Shaping a nanobody against a CpXC domain protein

The target is a CpXC domain-containing protein from Bacteroidota, possibly just one domain of it, with this sequence: MKNNFICPRCKGYLNVGDYIILAADTEHKDAGLILLSPELGNYSVKTNSEFEIRAGEKYDFFCPVCQEKLATDVHDNLSRILMIDNNNNQYEILFSKIAGEKSTYKIIGESLEIYGDNKSNYMDFINLSNFK

The site is a largely nonpolar patch of strands and loops with a polar rim. The nanobody facing it starts as: QVQLQESGGGLVQPGGSLRLSCAASGFTFSSRDMYWVRQAPEKGLEWVSTIFGKDGSTYYKDSVKGRFTVSRDNAKNTLYLQMNSLKPEDAAQYYCATPSSGDPHPLYRGQGTQVTVSS

The predicted pose of the binder on its target:
Amino acid sequence: MKNNFICPRCKGYLNVGDYIILAADTEHKDAGLILLSPELGNYSVKTNSEFEIRAGEKYDFFCPVCQEKLATDVHDNLSRILMIDNNNNQYEILFSKIAGEKSTYKIIGESLEIYGDNKSNYMDFINLSNFK
Amino acid sequence: QVQLQESGGGLVQPGGSLRLSCAASGFTFSSRDMYWVRQAPEKGLEWVSTIFGKDGSTYYKDSVKGRFTVSRDNAKNTLYLQMNSLKPEDAAQYYCATPSSGDPHPLYRGQGTQVTVSS
């Protein structure tokens, strides 16, 4: 069926209909909610008005429920959430915090799937962290 | 600073209705994204519904879509959640919330209001 996306800390579901919901901060300390596609490799974004999405700017993402900063030790430009597939396999999903940068990494154990036109941007960091 | 106060919870039978209110102060309410979360007994918090600040668009958790309606009254600085066709799985402490910024990242939500659904 659908993949479920969850917060790494509180395990709360982030799915909202056809979207994933996150809280976001801008570099200018504006705060708002953002809707992302749950389809890996689909970089459509929905937000409105309370802050502007500006290409090339970096955003911090948070769980809208527990307020956990969705960070990873892999790279400061990546956010981390978890995904559960139909077979109950749990993946780490790393994705770019940079608006317009299309880099997404789906990781379970030693397996890696990569998505997006900018998918090479963090491969050295991914390899150092998760693969020998 | 940001203050949120929920009200309107209570005991209701399955199929019944309740309207929750969230009185807001300490910030510019009319432009602010607002949302509802809930926590069922012995469960974690979950997101329920969102209303965006500027265009007023609304989004709902799949299990409540068609039964719940989020709305706001900017003149009264109040967020509402109309809950119809209530089910036992909707029983929870309900909180209104608004996105925050900063370091540390503060949680802006109220104290909650309890919704109990029993026959």

Target Ile21, Leu33, Leu35 and Pro64 offer nonpolar surface, while Asp25, Lys46, Asn48, Ser49, Glu50 and Gln67 offer polar partners. Numbering runs sequentially along each chain, not by an antibody scheme. Every structure and binding effect here, however believable, is computed rather than measured. Each candidate carries mutations in the binder and is compared with the incumbent, the best design so far.

1. What happens with Gly53→Gln in CDR2, plus Ser100→Tyr and His105→Leu in CDR3? Predicted affinity falls sharply. Binder Gly53 and Ser100 only graze the target, but His105 rests on target Phe62 and hydrogen-bonds to Gln67, a bond leucine's side chain cannot make. The candidate has no reliable placement, so the cause stays open.

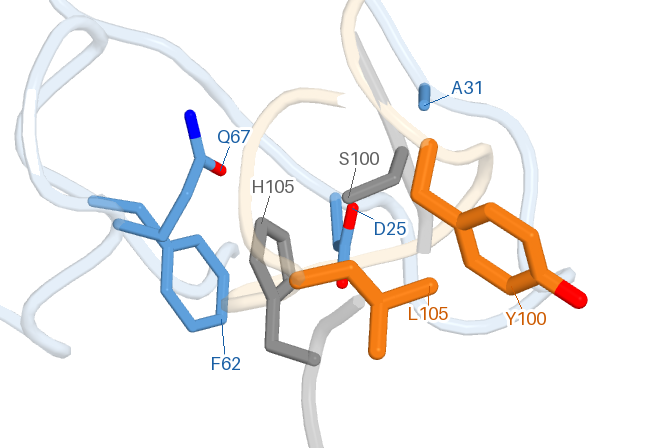
His105→Leu and Ser100→Tyr are overlaid on the earlier pose, with old side chains gray, new ones orange, and target Asp25, Ala31, Phe62 and Gln67 blue. Here and below, any dashes link polar atoms that lie close in one sampled model; a bond that most other predictions lack is treated as absent in the text.

2. Can Asp33→Ser in CDR1 and Asp55→Thr in CDR2 stand in for two acids? The modelled interaction gets much weaker. Binder Asp33 hydrogen-bonds to the backbone of target Leu33, and Asp55 to target Asn48. The hydroxyls may not reach these partners, though no dependable pose emerges to check.

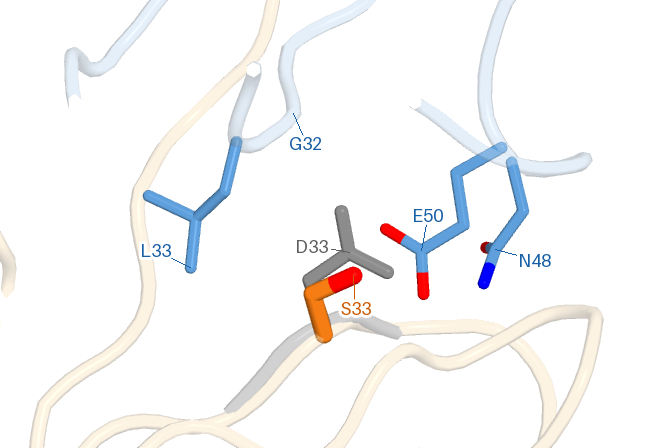
Asp33→Ser is overlaid on the earlier pose near target Leu33 and Asn48.

3. How about Tyr35→Arg, Gly53→Pro and Ser101→Asp, one in each CDR? This candidate is far less likely to bind, by the model, and its position is uncertain. Binder Tyr35 covers target Leu33 and Pro64, so arginine may bring charge onto nonpolar surface, although the other mutations could also contribute.

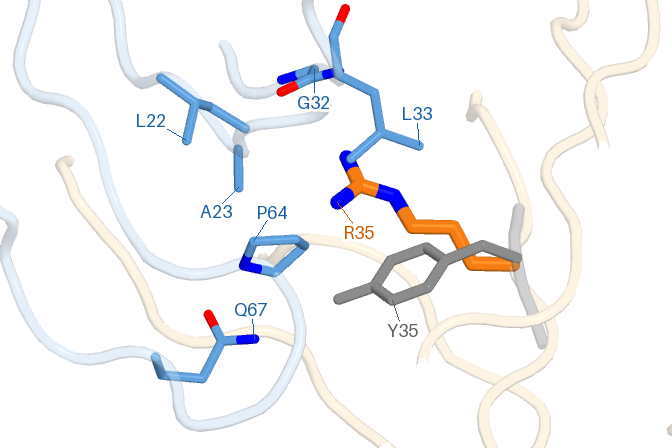
Tyr35→Arg is overlaid on the earlier pose near target Leu33, Pro64 and Gln67.

4. What if two rings give way to flexible nonpolar chains, Tyr35→Leu and Phe52→Met? Predicted binding is about the same, and the incumbent stays. Leucine keeps contact with target Leu33 but loses tyrosine's hydrogen bonds to the Pro64 backbone and Gln67, while methionine only brushes the surface. Gains elsewhere, including a salt bridge from binder Asp55 to target Lys46, may compensate.

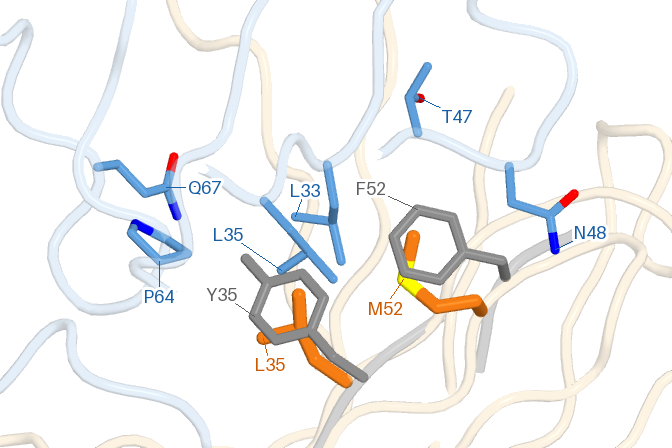
Phe52→Met and Tyr35→Leu appear with target Leu33, Asn48, Pro64 and Gln67.

5. Where do Ser31→Tyr, Lys54→His and Pro106→Thr take us? Predicted binding is far weaker, with no trustworthy pose. Binder Lys54 lies against target Ser49 and bonds to it through its own backbone, while the other two hardly engage. These modest contacts do not explain so large a loss.

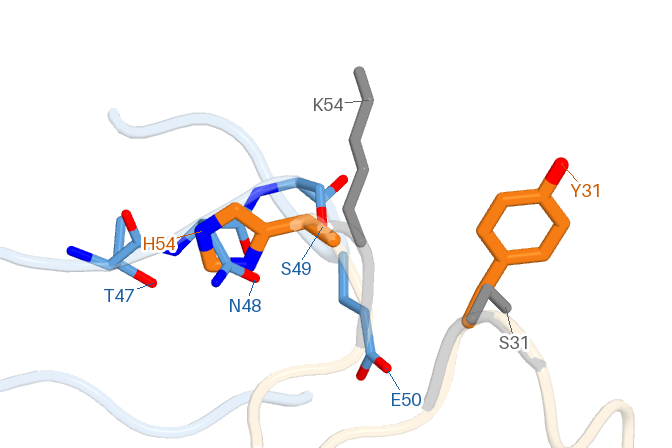
Lys54→His and Ser31→Tyr are overlaid on the earlier pose near target Ser49 and Glu50.

6. What follows from Phe52→Thr in CDR2 with Pro99→Met in CDR3? Predicted affinity falls steeply, and the complex is left unresolved. Binder Phe52 spans target Leu33, Leu35, Thr47 and Asn48, while Pro99 nestles against target Ala31, Gly32 and Leu33. Disturbing both neighbours of Leu33 plausibly undermines the central patch.

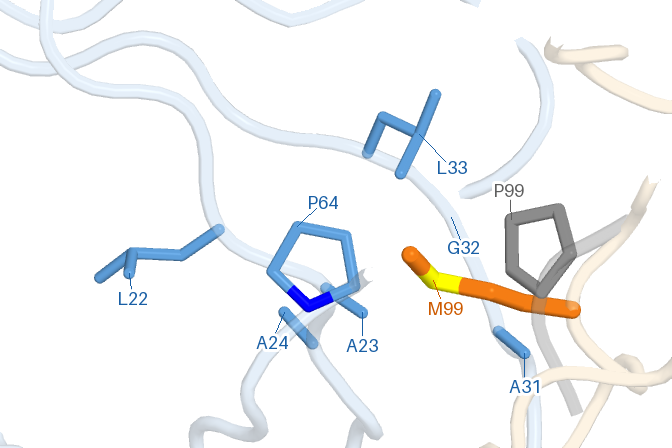
Pro99→Met is overlaid on the earlier pose near target Ala31, Gly32 and Leu33.

7. And Phe52→Tyr, together with His105→Gly and Pro106→Lys? This candidate is predicted to bind much more weakly and has no settled pose. Tyrosine adds a hydroxyl near the target's leucines, and glycine removes the ring that meets target Phe62. Either could matter, as could a looser CDR3.

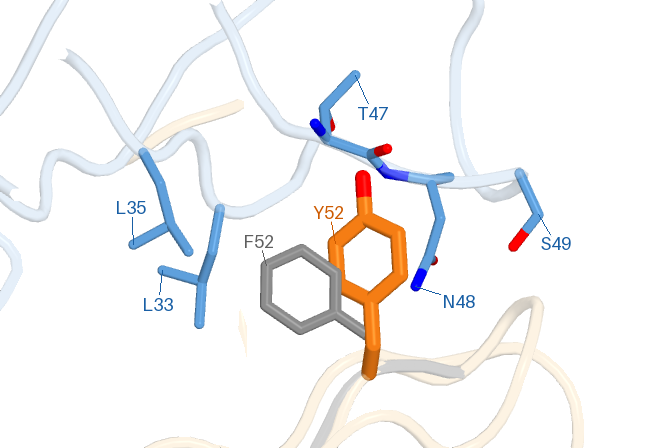
Phe52→Tyr is overlaid on the earlier pose near target Leu33, Leu35 and Asn48.

8. How does CDR3 respond to Pro99→Asn and His105→Arg? The modelled interaction gets far weaker, leaving no credible arrangement. Asparagine may be too polar for proline's seat on target Ala31, Gly32 and Leu33, and arginine may not reproduce histidine's fit beside target Phe62 and Gln67.

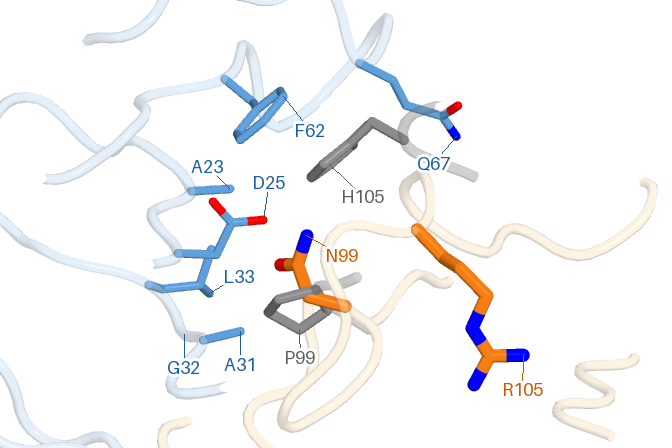
Pro99→Asn and His105→Arg appear with target Ala31, Leu33, Phe62 and Gln67.

9. What do Tyr35→Ile in CDR1 and Pro106→Gly in CDR3 bring? Predicted affinity rises, and this becomes the incumbent. Isoleucine retains contact with target Leu33 and Pro64 without tyrosine's hydrogen bonds, suggesting that nonpolar fit matters more here. Glycine only skims target Phe62, and binder Asp33 gains a hydrogen bond to target Ser49. Neither mutation can be credited alone.

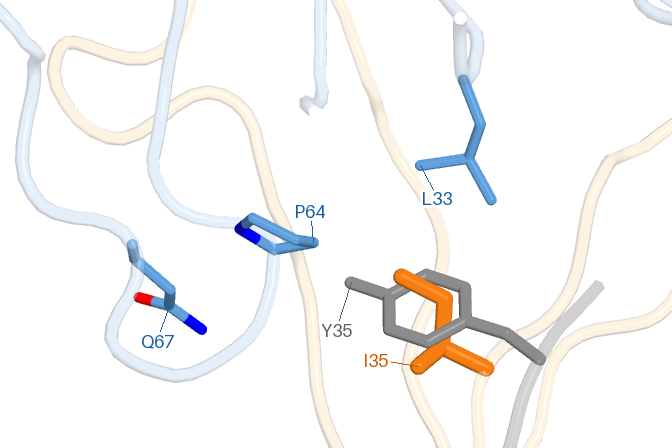
Tyr35→Ile appears with target Leu33, Pro64 and Gln67.

10. What should we expect from Phe52→Leu, Lys54→Pro and Ser100→Arg? Predicted binding is stronger, and all three carry forward. Leucine narrows the ring's contacts to target Leu33. Proline gives up a backbone hydrogen bond with target Asn48 but sits against Asn48 and Glu50, and arginine stays marginal. Binder Asp33 switches its bond from target Ser49 to Asn48, while binder Asp55 takes up Ser49, so CDR2 may be better seated.

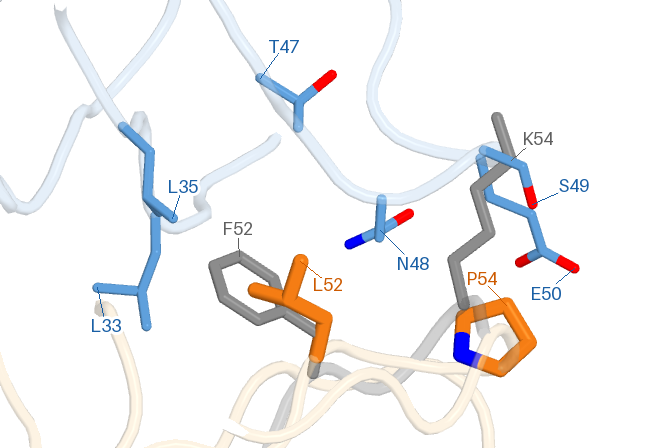
Phe52→Leu and Lys54→Pro appear with target Leu33, Asn48, Ser49 and Glu50.

11. How do Pro99→Leu, Ser101→Tyr and Pro104→Gln fare in CDR3? The modelled interaction gets weaker. Leucine keeps proline's partners and adds target Ala23, tyrosine bonds to the backbone of target Ala31, and glutamine finds no lasting partner. However, binder Ser101 and Gly102 had hydrogen bonds to target Asp25, and losing them may outweigh the gains.

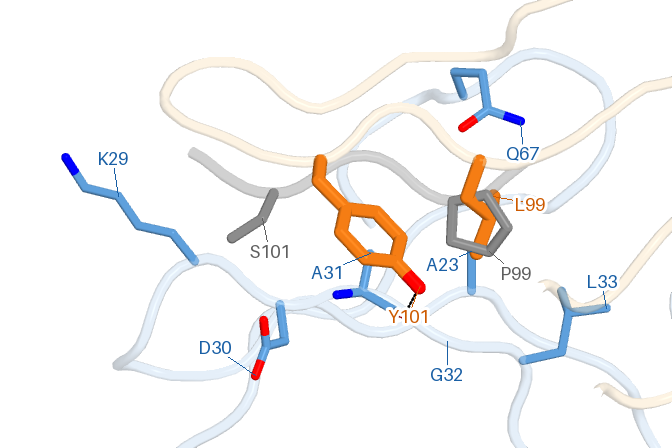
Pro99→Leu and Ser101→Tyr appear with target Ala23, Ala31 and Leu33.

12. What about Leu52→Glu, Gly53→Pro and Asp55→Tyr, all in CDR2? By the model, binding becomes far less likely, with no convincing placement. Glutamate would put charge against target Leu33, proline restricts the backbone, and tyrosine removes the carboxylate bonded to target Ser49. Their effects cannot be separated here.

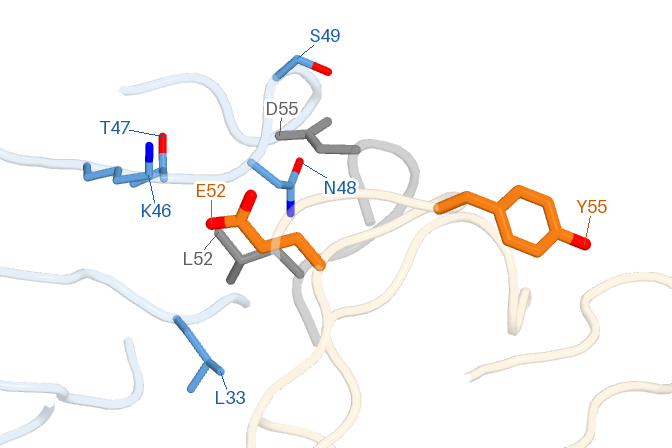
Leu52→Glu and Asp55→Tyr are overlaid on the earlier pose near target Leu33, Asn48 and Ser49.

13. Which way do Thr50→Tyr and Gly106→Ala move things? Predicted affinity falls a long way. Tyrosine adds target Val16 to threonine's contacts with Ile21 and Leu33, but binder Pro54 and Asp55 lose their packing against target Asn48, as though the larger ring displaces CDR2. Alanine touches target Gln67 but lacks the backbone hydrogen bond that glycine makes there in the incumbent.

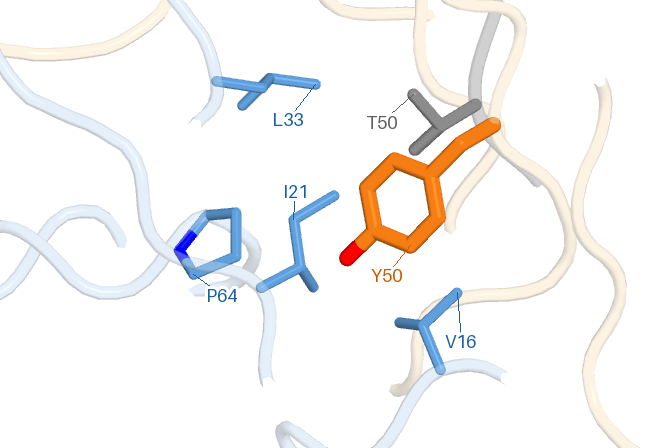
Thr50→Tyr appears with target Val16, Ile21 and Leu33.

14. What comes of Leu52→Thr with Arg100→Leu? Predicted binding is much weaker. Threonine loses contact with target Leu33, and although position 100 remains peripheral, binder Ser101 and Gly102 lose their bonds to target Asp25. Both candidates with threonine at 52 fare poorly, consistent with a need for a larger nonpolar side chain.

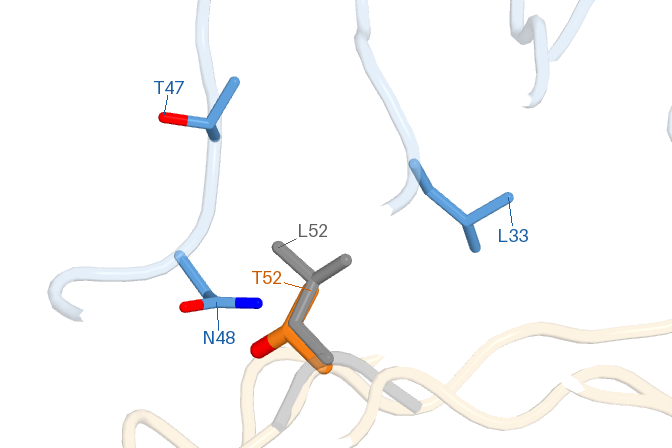
Leu52→Thr appears with target Leu33, Thr47 and Asn48.

15. What if Ile35→Tyr and Arg100→Ser restore two starting residues, alongside Pro104→Ser? The candidate is predicted to bind far more weakly, and its orientation is unclear. Binder Ile35 leans on target Leu33, while the other two have little contact. Tyrosine fits in the starting design, so it may suit the remodelled interface less well, or losing proline may loosen CDR3.

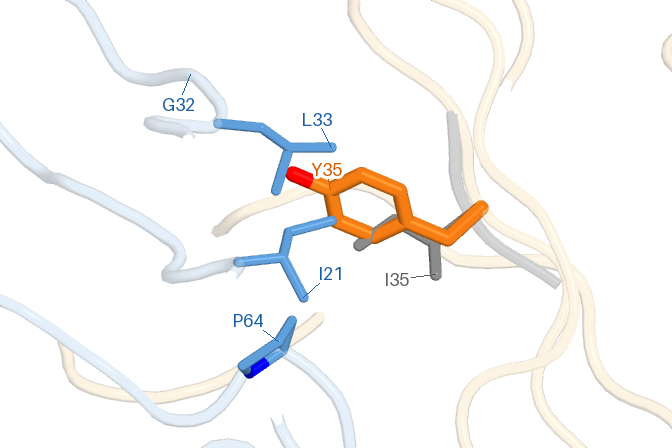
Ile35→Tyr is overlaid on the earlier pose near target Ile21, Leu33 and Pro64.

16. How does the binder take two tyrosines, Ser31→Tyr and Arg100→Tyr? Predicted affinity falls. Binder Tyr31 gains contact with target Glu50, while Tyr100 scarcely reaches the surface. Binder Ser101 and Gly102 again lose their bonds to target Asp25, though binder His105 gains one. Position 100 may act indirectly, through the shape of the loop.

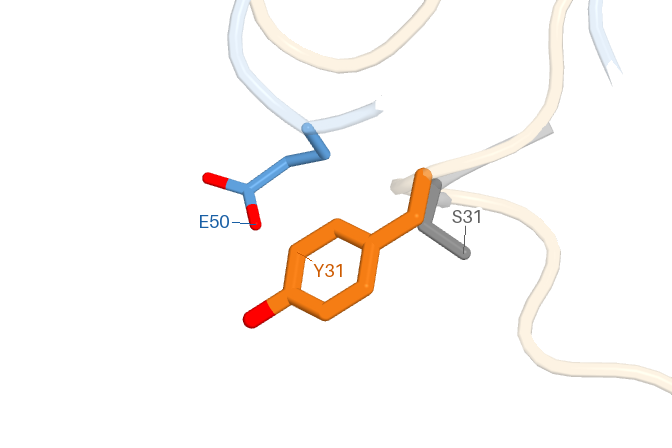
Ser31→Tyr appears with target Glu50.

17. What results from Asp55→Tyr and Ser57→Glu in CDR2? The modelled interaction gets stronger, and both join the incumbent. Tyrosine gives up aspartate's hydrogen bonds to target Ser49, but position 57, previously without a steady partner, forms a salt bridge with target Lys46. The backbones of binder His105 and Leu107 also gain bonds to target Gln67. The charge pairing is a plausible reason, though it is never tested alone.

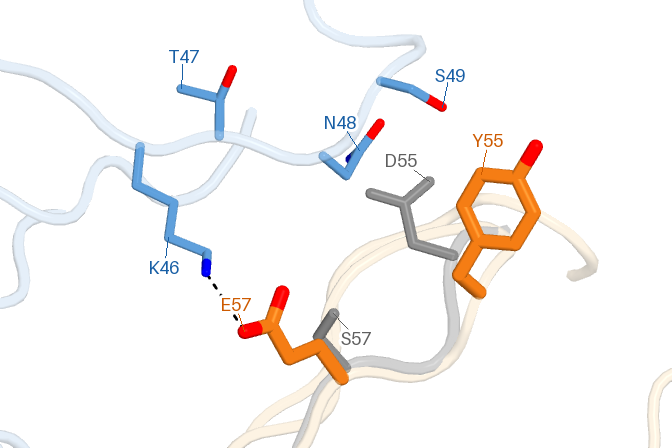
Asp55→Tyr and Ser57→Glu appear with target Lys46, Asn48 and Ser49.

Candidate 17 is the best overall and is predicted to bind far more tightly than the start. It carries Tyr35→Ile, Phe52→Leu, Lys54→Pro, Asp55→Tyr, Ser57→Glu, Ser100→Arg and Pro106→Gly, giving this sequence: QVQLQESGGGLVQPGGSLRLSCAASGFTFSSRDMIWVRQAPEKGLEWVSTILGPYGETYYKDSVKGRFTVSRDNAKNTLYLQMNSLKPEDAAQYYCATPRSGDPHGLYRGQGTQVTVSS

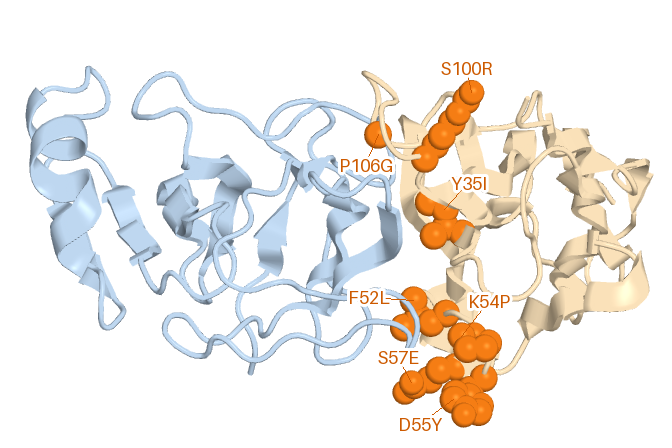
The whole final complex shows the target in pale blue, the binder in pale orange, and side chains that differ from the start as orange spheres.

So what does this target want? The predictions favor moderately sized nonpolar side chains over target Leu33 and Pro64, supplied by binder Ile35, Leu52 and Pro99, with a compact Thr50 against target Ile21. Binder Leu45, Trp47 and Tyr59 extend the cover to target Val65, Val16 and Tyr19, though no candidate varies them.

Around the rim, they favor matched polar partners: an acid at binder 57 for target Lys46, Asp33 for target Asn48 and the Leu33 backbone, and small Ser101 and Gly102 for target Asp25. Binder Pro54 rests on the target's Asn48 loop, while binder His105 and Leu107 hold target Gln67.

The predictions disfavor arginine at binder 35, bulk at 50, polar or charged side chains at 52, and replacements for Gly53, Pro99 or His105. Because every candidate combines mutations, each of these preferences is an inference. Together they suggest keeping the nonpolar centre snugly covered and avoiding extra bulk that costs the hydrogen bonds to target Asp25.